Nanobody design against a phosphoribosyl-ATP pyrophosphatase

An arginine, with its long, positively charged side chain, sits beside a hydrophobic helical patch on the target, phosphoribosyl-ATP pyrophosphatase from Alkalilimnicola ehrlichii. All structures and outcomes here come from computation, and none has been measured.

Target sequence: MSEQRDILKALAEVLEERRQADPATSYVAKLHHKGLDAILKKVGEEATEAVVAAKGGDRSQVIYETADLWFHSLIMLSACDAGPDDVLAELERRFGLSGIDEKAARNGQ

Starting nanobody: QVQLQESGGGLVQAGGSLRLSCAASGSDIAISSMTWYRQAPGKQREWVATMDFIGRTKYASSVEGRFTLSRDNAKNTVYLQMNSLKPEDTAVYYCNLRDFRGEYWGQGTQVTVSS

Numbering is sequential along each chain, not by an antibody scheme. That arginine is target R18, and the binder meets the site with all three CDR loops. Each round is compared with the parent sequence, the best design so far.

1. Binder D28 in CDR1 forms a salt bridge with target R18 and a hydrogen bond with S26, while binder I31 lies against target V14 and L15. What does D28E/I31L do? Prediction: The pair comes out ahead and becomes the parent sequence. E28 keeps both interactions and adds a hydrogen bond to the target's Y27 backbone, and L31 also reaches R18. Either substitution could be responsible.

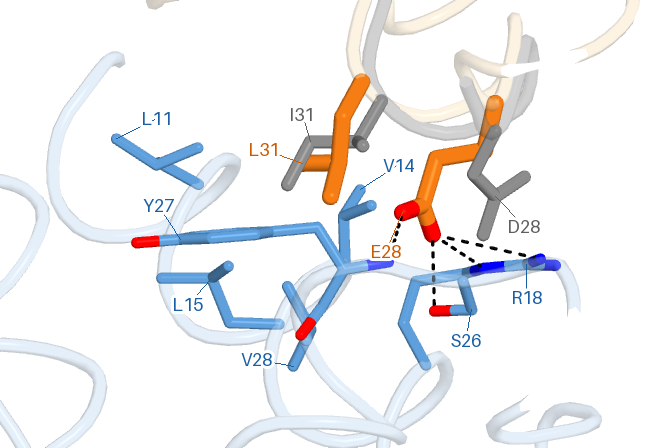
D28E/I31L near target V14, L15, R18 and S26, with old side chains gray, new ones orange and target residues blue. These views use one predicted model apiece and draw its polar contacts as dashes; only those that persist from model to model count as bonds in the text.

2. Binder I54 in CDR2 only grazes target A10 and V14. How does I54R fare? Prediction: It is predicted to be neutral and is not kept. The arginine rests on A10 but forms no salt bridge, perhaps exchanging one marginal contact for another.

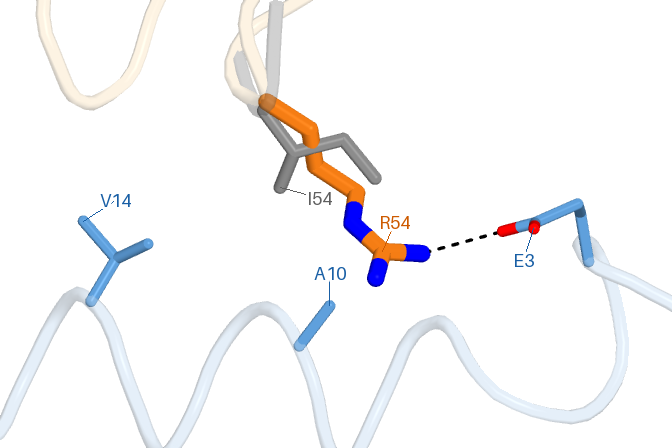
I54R with target E3, A10 and V14.

3. Binder F53 in CDR2 covers target I7, A10, L11 and V14. Can the methionine of F53M fill that role? Prediction: The variant is predicted to bind worse. M53 retains only A10 and L11, and binder R56 loses its salt bridge to target E3. A slim, flexible chain probably covers this patch less well than a broad ring.

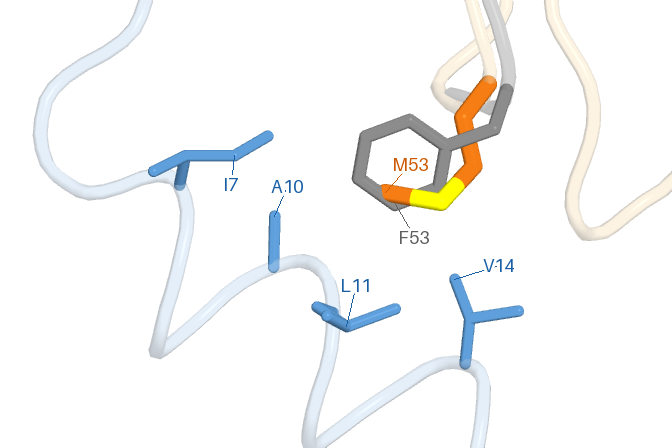
F53M with target I7, A10, L11 and V14.

4. What happens when I54W puts a large aromatic group where binder I54 brushes target A10 and V14? Prediction: The calculation disfavors it. No reliable binding arrangement emerges, so contacts cannot explain the result, though the rigid indole may be hard to accommodate.

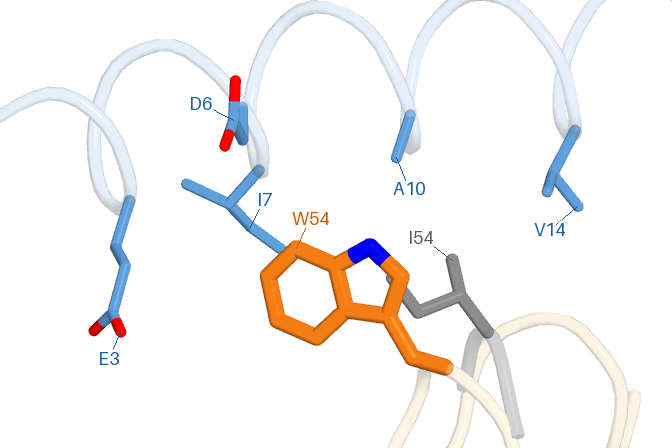
I54W with target E3, D6, I7, A10 and V14.

5. Binder A30 in CDR1 leans on target R18. What is the effect of A30P? Prediction: It is predicted to be beneficial and joins the parent sequence. P30 touches the same residue, so the gain may come from proline's ring holding the loop in a suitable shape.

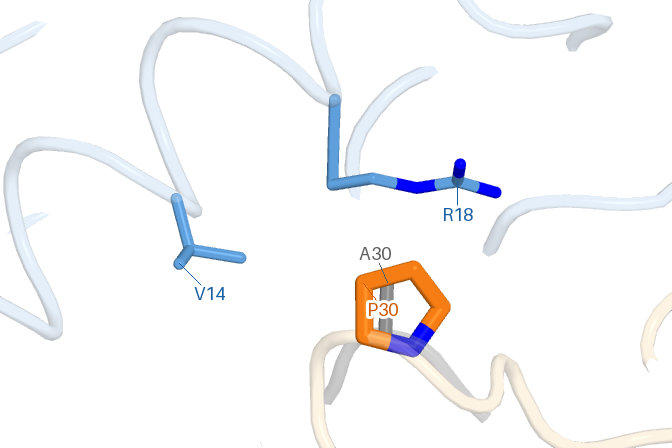
A30P with target V14 and R18.

6. Binder F100 in CDR3 nestles against target Y27, F71 and H72. How does F100R compare? Prediction: It comes out level, and F100 stays. R100 keeps Y27 and F71 and gives up H72 but forms a salt bridge with target D68, which plausibly compensates. Elsewhere, binder L31 trades target R18 for F71, and binder E28 loses a hydrogen bond to the target's V28 backbone.

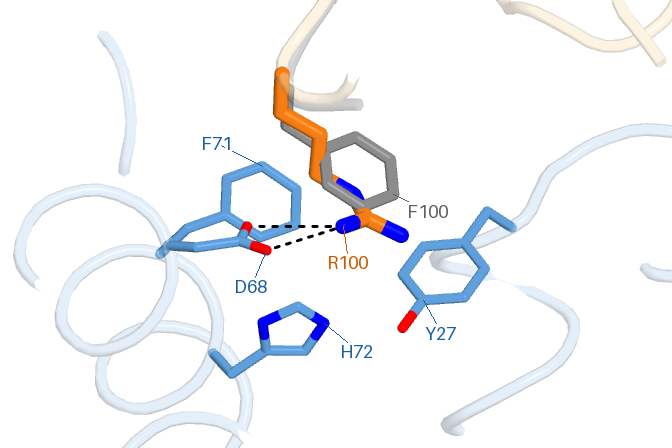
F100R with target Y27, D68, F71 and H72.

7. Binder L31 contacts target V14, L15 and R18, while binder G102 in CDR3 hardly meets target Y64. What follows from enlarging both with L31F/G102L? Prediction: The pair comes out far behind, with no dependable docked structure. Crowding at 31 or lost backbone freedom at 102 could be the cause, and this round cannot separate them.

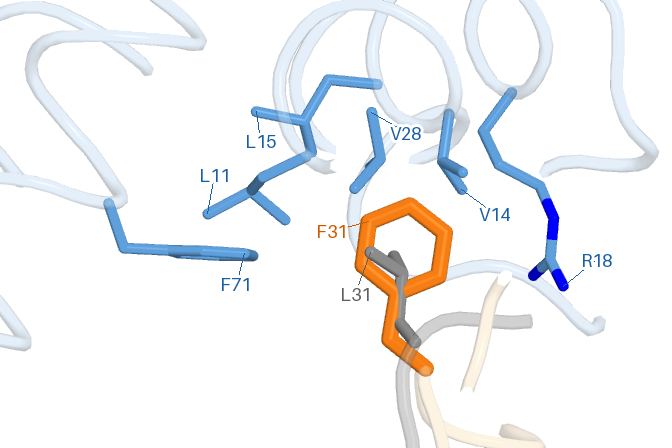
The L31F substitution with target L11, V14, L15, R18, V28 and F71.

8. F53G removes the binder ring that lies over target I7, A10, L11 and V14. What results? Prediction: A much weaker binder is expected, and the model cannot place it with confidence. Together with round 3, this suggests that the patch needs broad hydrophobic cover.

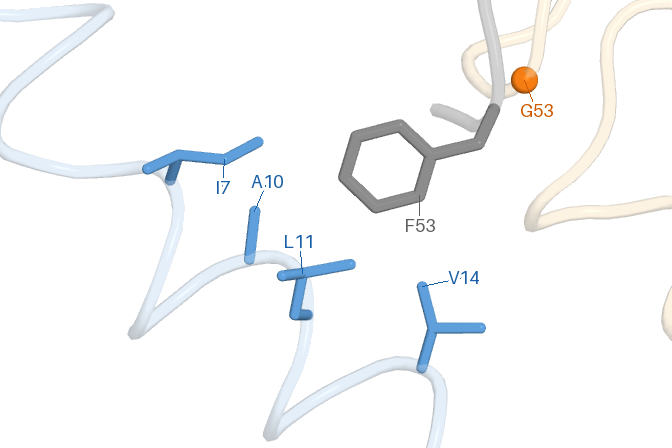
F53G with target I7, A10, L11 and V14.

9. Binder E28 now pairs with target R18 and hydrogen-bonds to S26 and the backbone of Y27 and V28. What does reverting it with E28D do? Prediction: The calculation favors the reversion, which is carried forward. D28 keeps all these bonds and also packs against V28. Binder S25 and G26 gain contact with target T25, and binder P30 with V14, while binder L31 leaves R18 and F53 leaves V14. The shorter acid may draw CDR1 closer to the target loop. This hints that I31L drove round 1, although it was never tested alone.

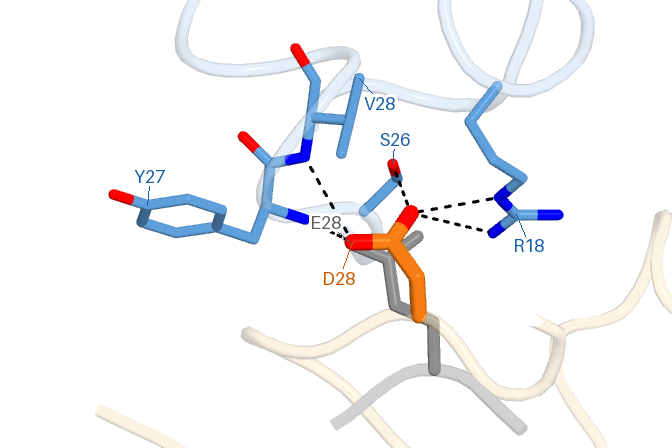
E28D with target R18, S26, Y27 and V28.

10. Binder S27 in CDR1 shares a backbone-to-backbone hydrogen bond with target T25. How does S27D fare? Prediction: It is predicted to bind far worse. D27 loses that bond and only skims T25, while binder P30 slips off target V14 and binder R101 off target Y27. The larger, charged side chain may disturb how the loop sits.

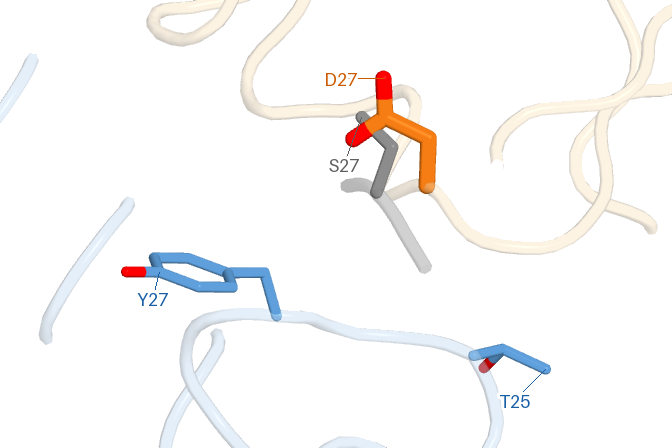
S27D with target T25 and Y27.

11. Binder G26 also hydrogen-bonds to target T25, backbone to backbone. What does G26Y do? Prediction: It comes out behind, even though Y26 keeps the bond and adds packing against target Y27 and K30. The contacts do not explain this; the loop may need a backbone shape that glycine adopts more easily.

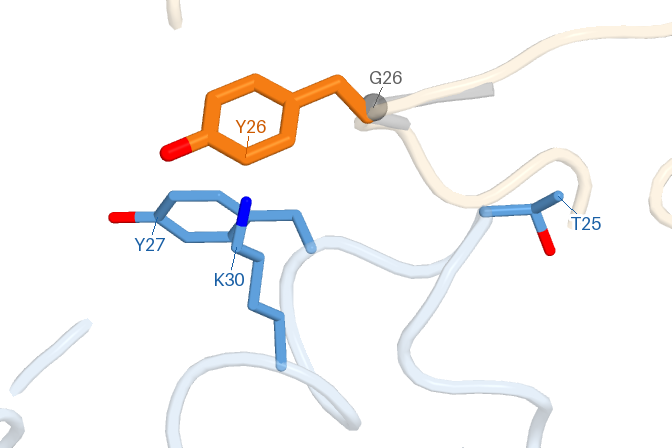
G26Y with target T25, Y27 and K30.

12. Binder L31 now sits against target V14, L15 and F71. What is the effect of L31D? Prediction: It is predicted to be strongly deleterious, leaving no trustworthy model of the complex. Burying a carboxylate among these nonpolar residues would probably cost it its surrounding water with little in return.

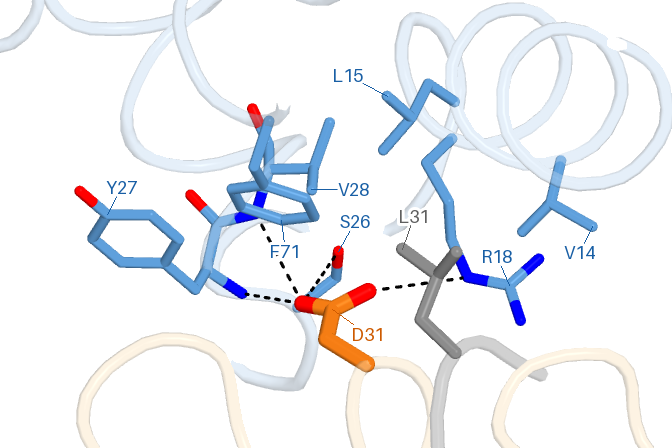
L31D with target V14, L15, R18, V28 and F71.

13. In the current parent sequence, binder I54 has no consistent contact with the target. How does I54R fare in this setting? Prediction: It is expected to be a stronger binder and is adopted. R54 only lightly touches target E3, D6, I7 and A10, so attraction to the two acids is a tentative explanation. The same substitution was neutral in round 2, before A30P and E28D, so its value seems to depend on the rest of the design.

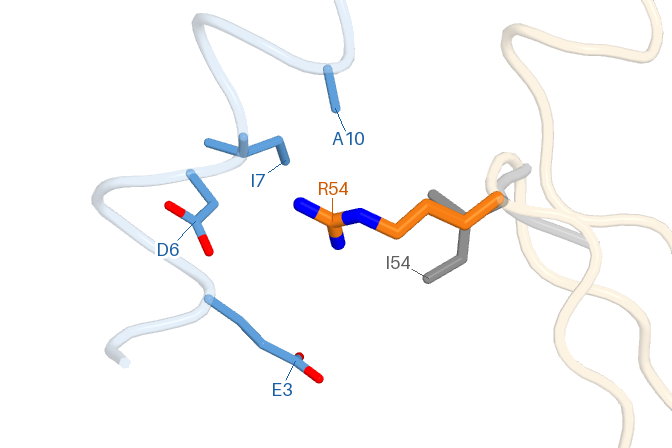
I54R with target E3, D6, I7 and A10.

14. Binder D28 bridges to target R18 and hydrogen-bonds along the loop from S26 to V28. What happens with D28W? Prediction: The calculation strongly disfavors it and finds no convincing placement. Tryptophan lacks the charge to pair with R18 and is probably too bulky for this polar niche.

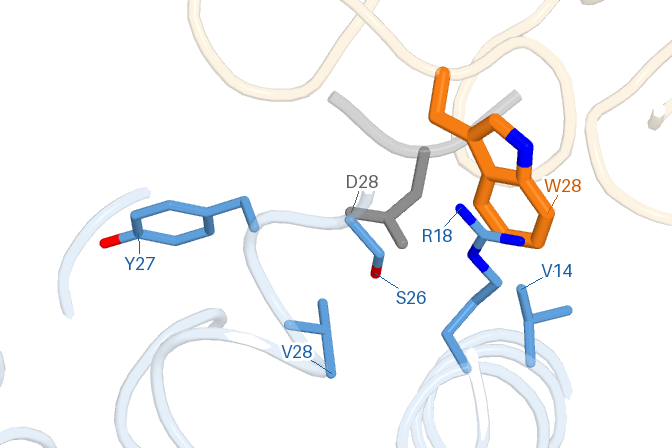
D28W with target V14, R18, S26, Y27 and V28.

15. Binder R56 in CDR2 forms a salt bridge with target E3. What does R56G do? Prediction: The substitution is predicted to be neutral, and R56 remains. G56 makes no lasting contact, which suggests the bridge adds little, as is common for ion pairs exposed to water.

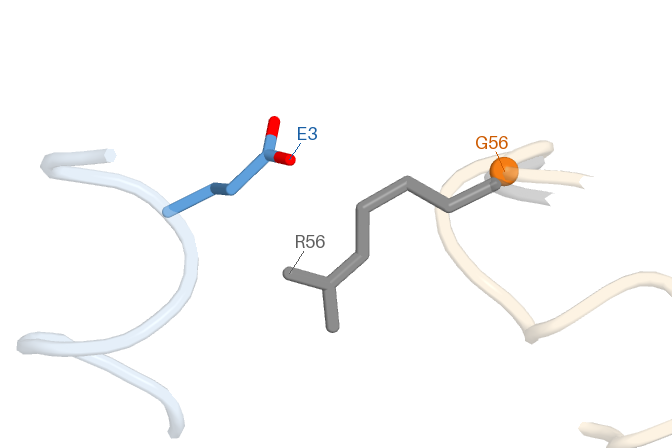
R56G with target E3.

16. D28Y offers a ring and a hydroxyl in place of the binder carboxylate that engages target R18 and the S26 to V28 loop. How does it compare? Prediction: It falls far behind, and its position on the target is uncertain. As with tryptophan, added bulk and lost charge are the likely reasons.

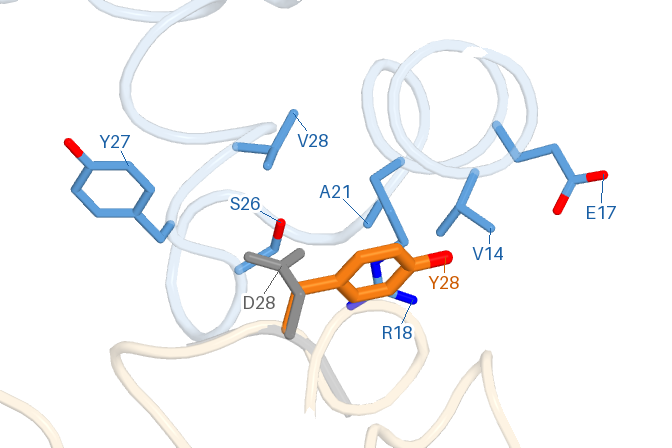
D28Y overlaid on the parent's pose, with target V14, R18, S26, Y27 and V28.

17. Binder S27 bonds to target T25 through the backbone. What is the effect of the uncharged substitution S27N? Prediction: It is predicted to bind worse. N27 keeps the bond, so the contacts give no reason. Since aspartate also fell behind, serine's small size may suit the loop, with negative charge perhaps an added penalty.

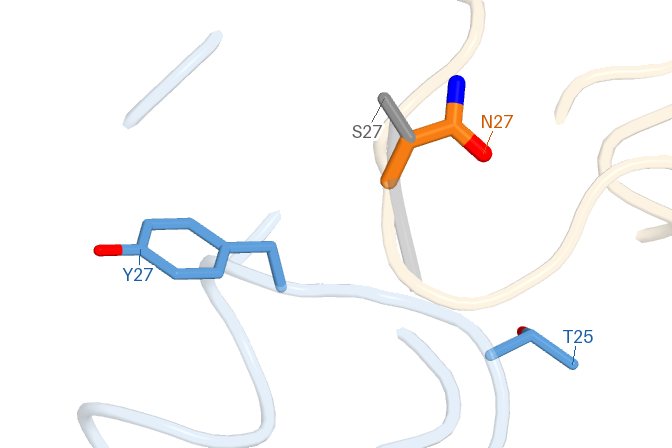
S27N with target T25 and Y27.

The best design overall comes from round 13 and differs from the start by A30P/I31L/I54R. It is predicted to bind far better than the starting nanobody, with moderate confidence in the modelled interface.

Final sequence: QVQLQESGGGLVQAGGSLRLSCAASGSDIPLSSMTWYRQAPGKQREWVATMDFRGRTKYASSVEGRFTLSRDNAKNTVYLQMNSLKPEDTAVYYCNLRDFRGEYWGQGTQVTVSS

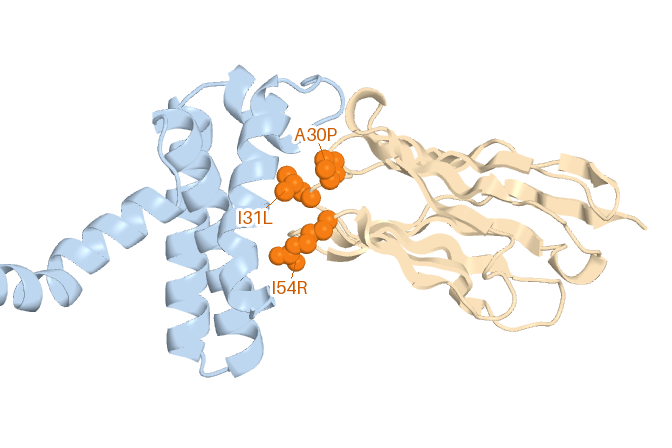
The final complex, with the target pale blue, the binder pale orange and side chains that differ from the start as orange spheres.

For this target, the predictions favor a short acid at binder position 28, pairing with target R18 and hydrogen-bonding to the S26 to V28 loop. Beside it, they favor glycine at 26 and serine at 27, whose backbones meet target T25, and proline at 30. The hydrophobic face is best served by leucine at binder 31, against target V14, L15 and F71, and phenylalanine at binder 53, over target I7, A10 and L11. Arginine at binder 54, near target E3 and D6, is favored in the later background. Binder 100 accepts phenylalanine or arginine against target Y27 and F71, and the salt bridge from binder 56 appears dispensable.

The calculations argue against aromatic residues at binder 26 or 28, aspartate or asparagine at 27, aspartate at 31, methionine or glycine at 53, tryptophan at 54, and the combination L31F/G102L.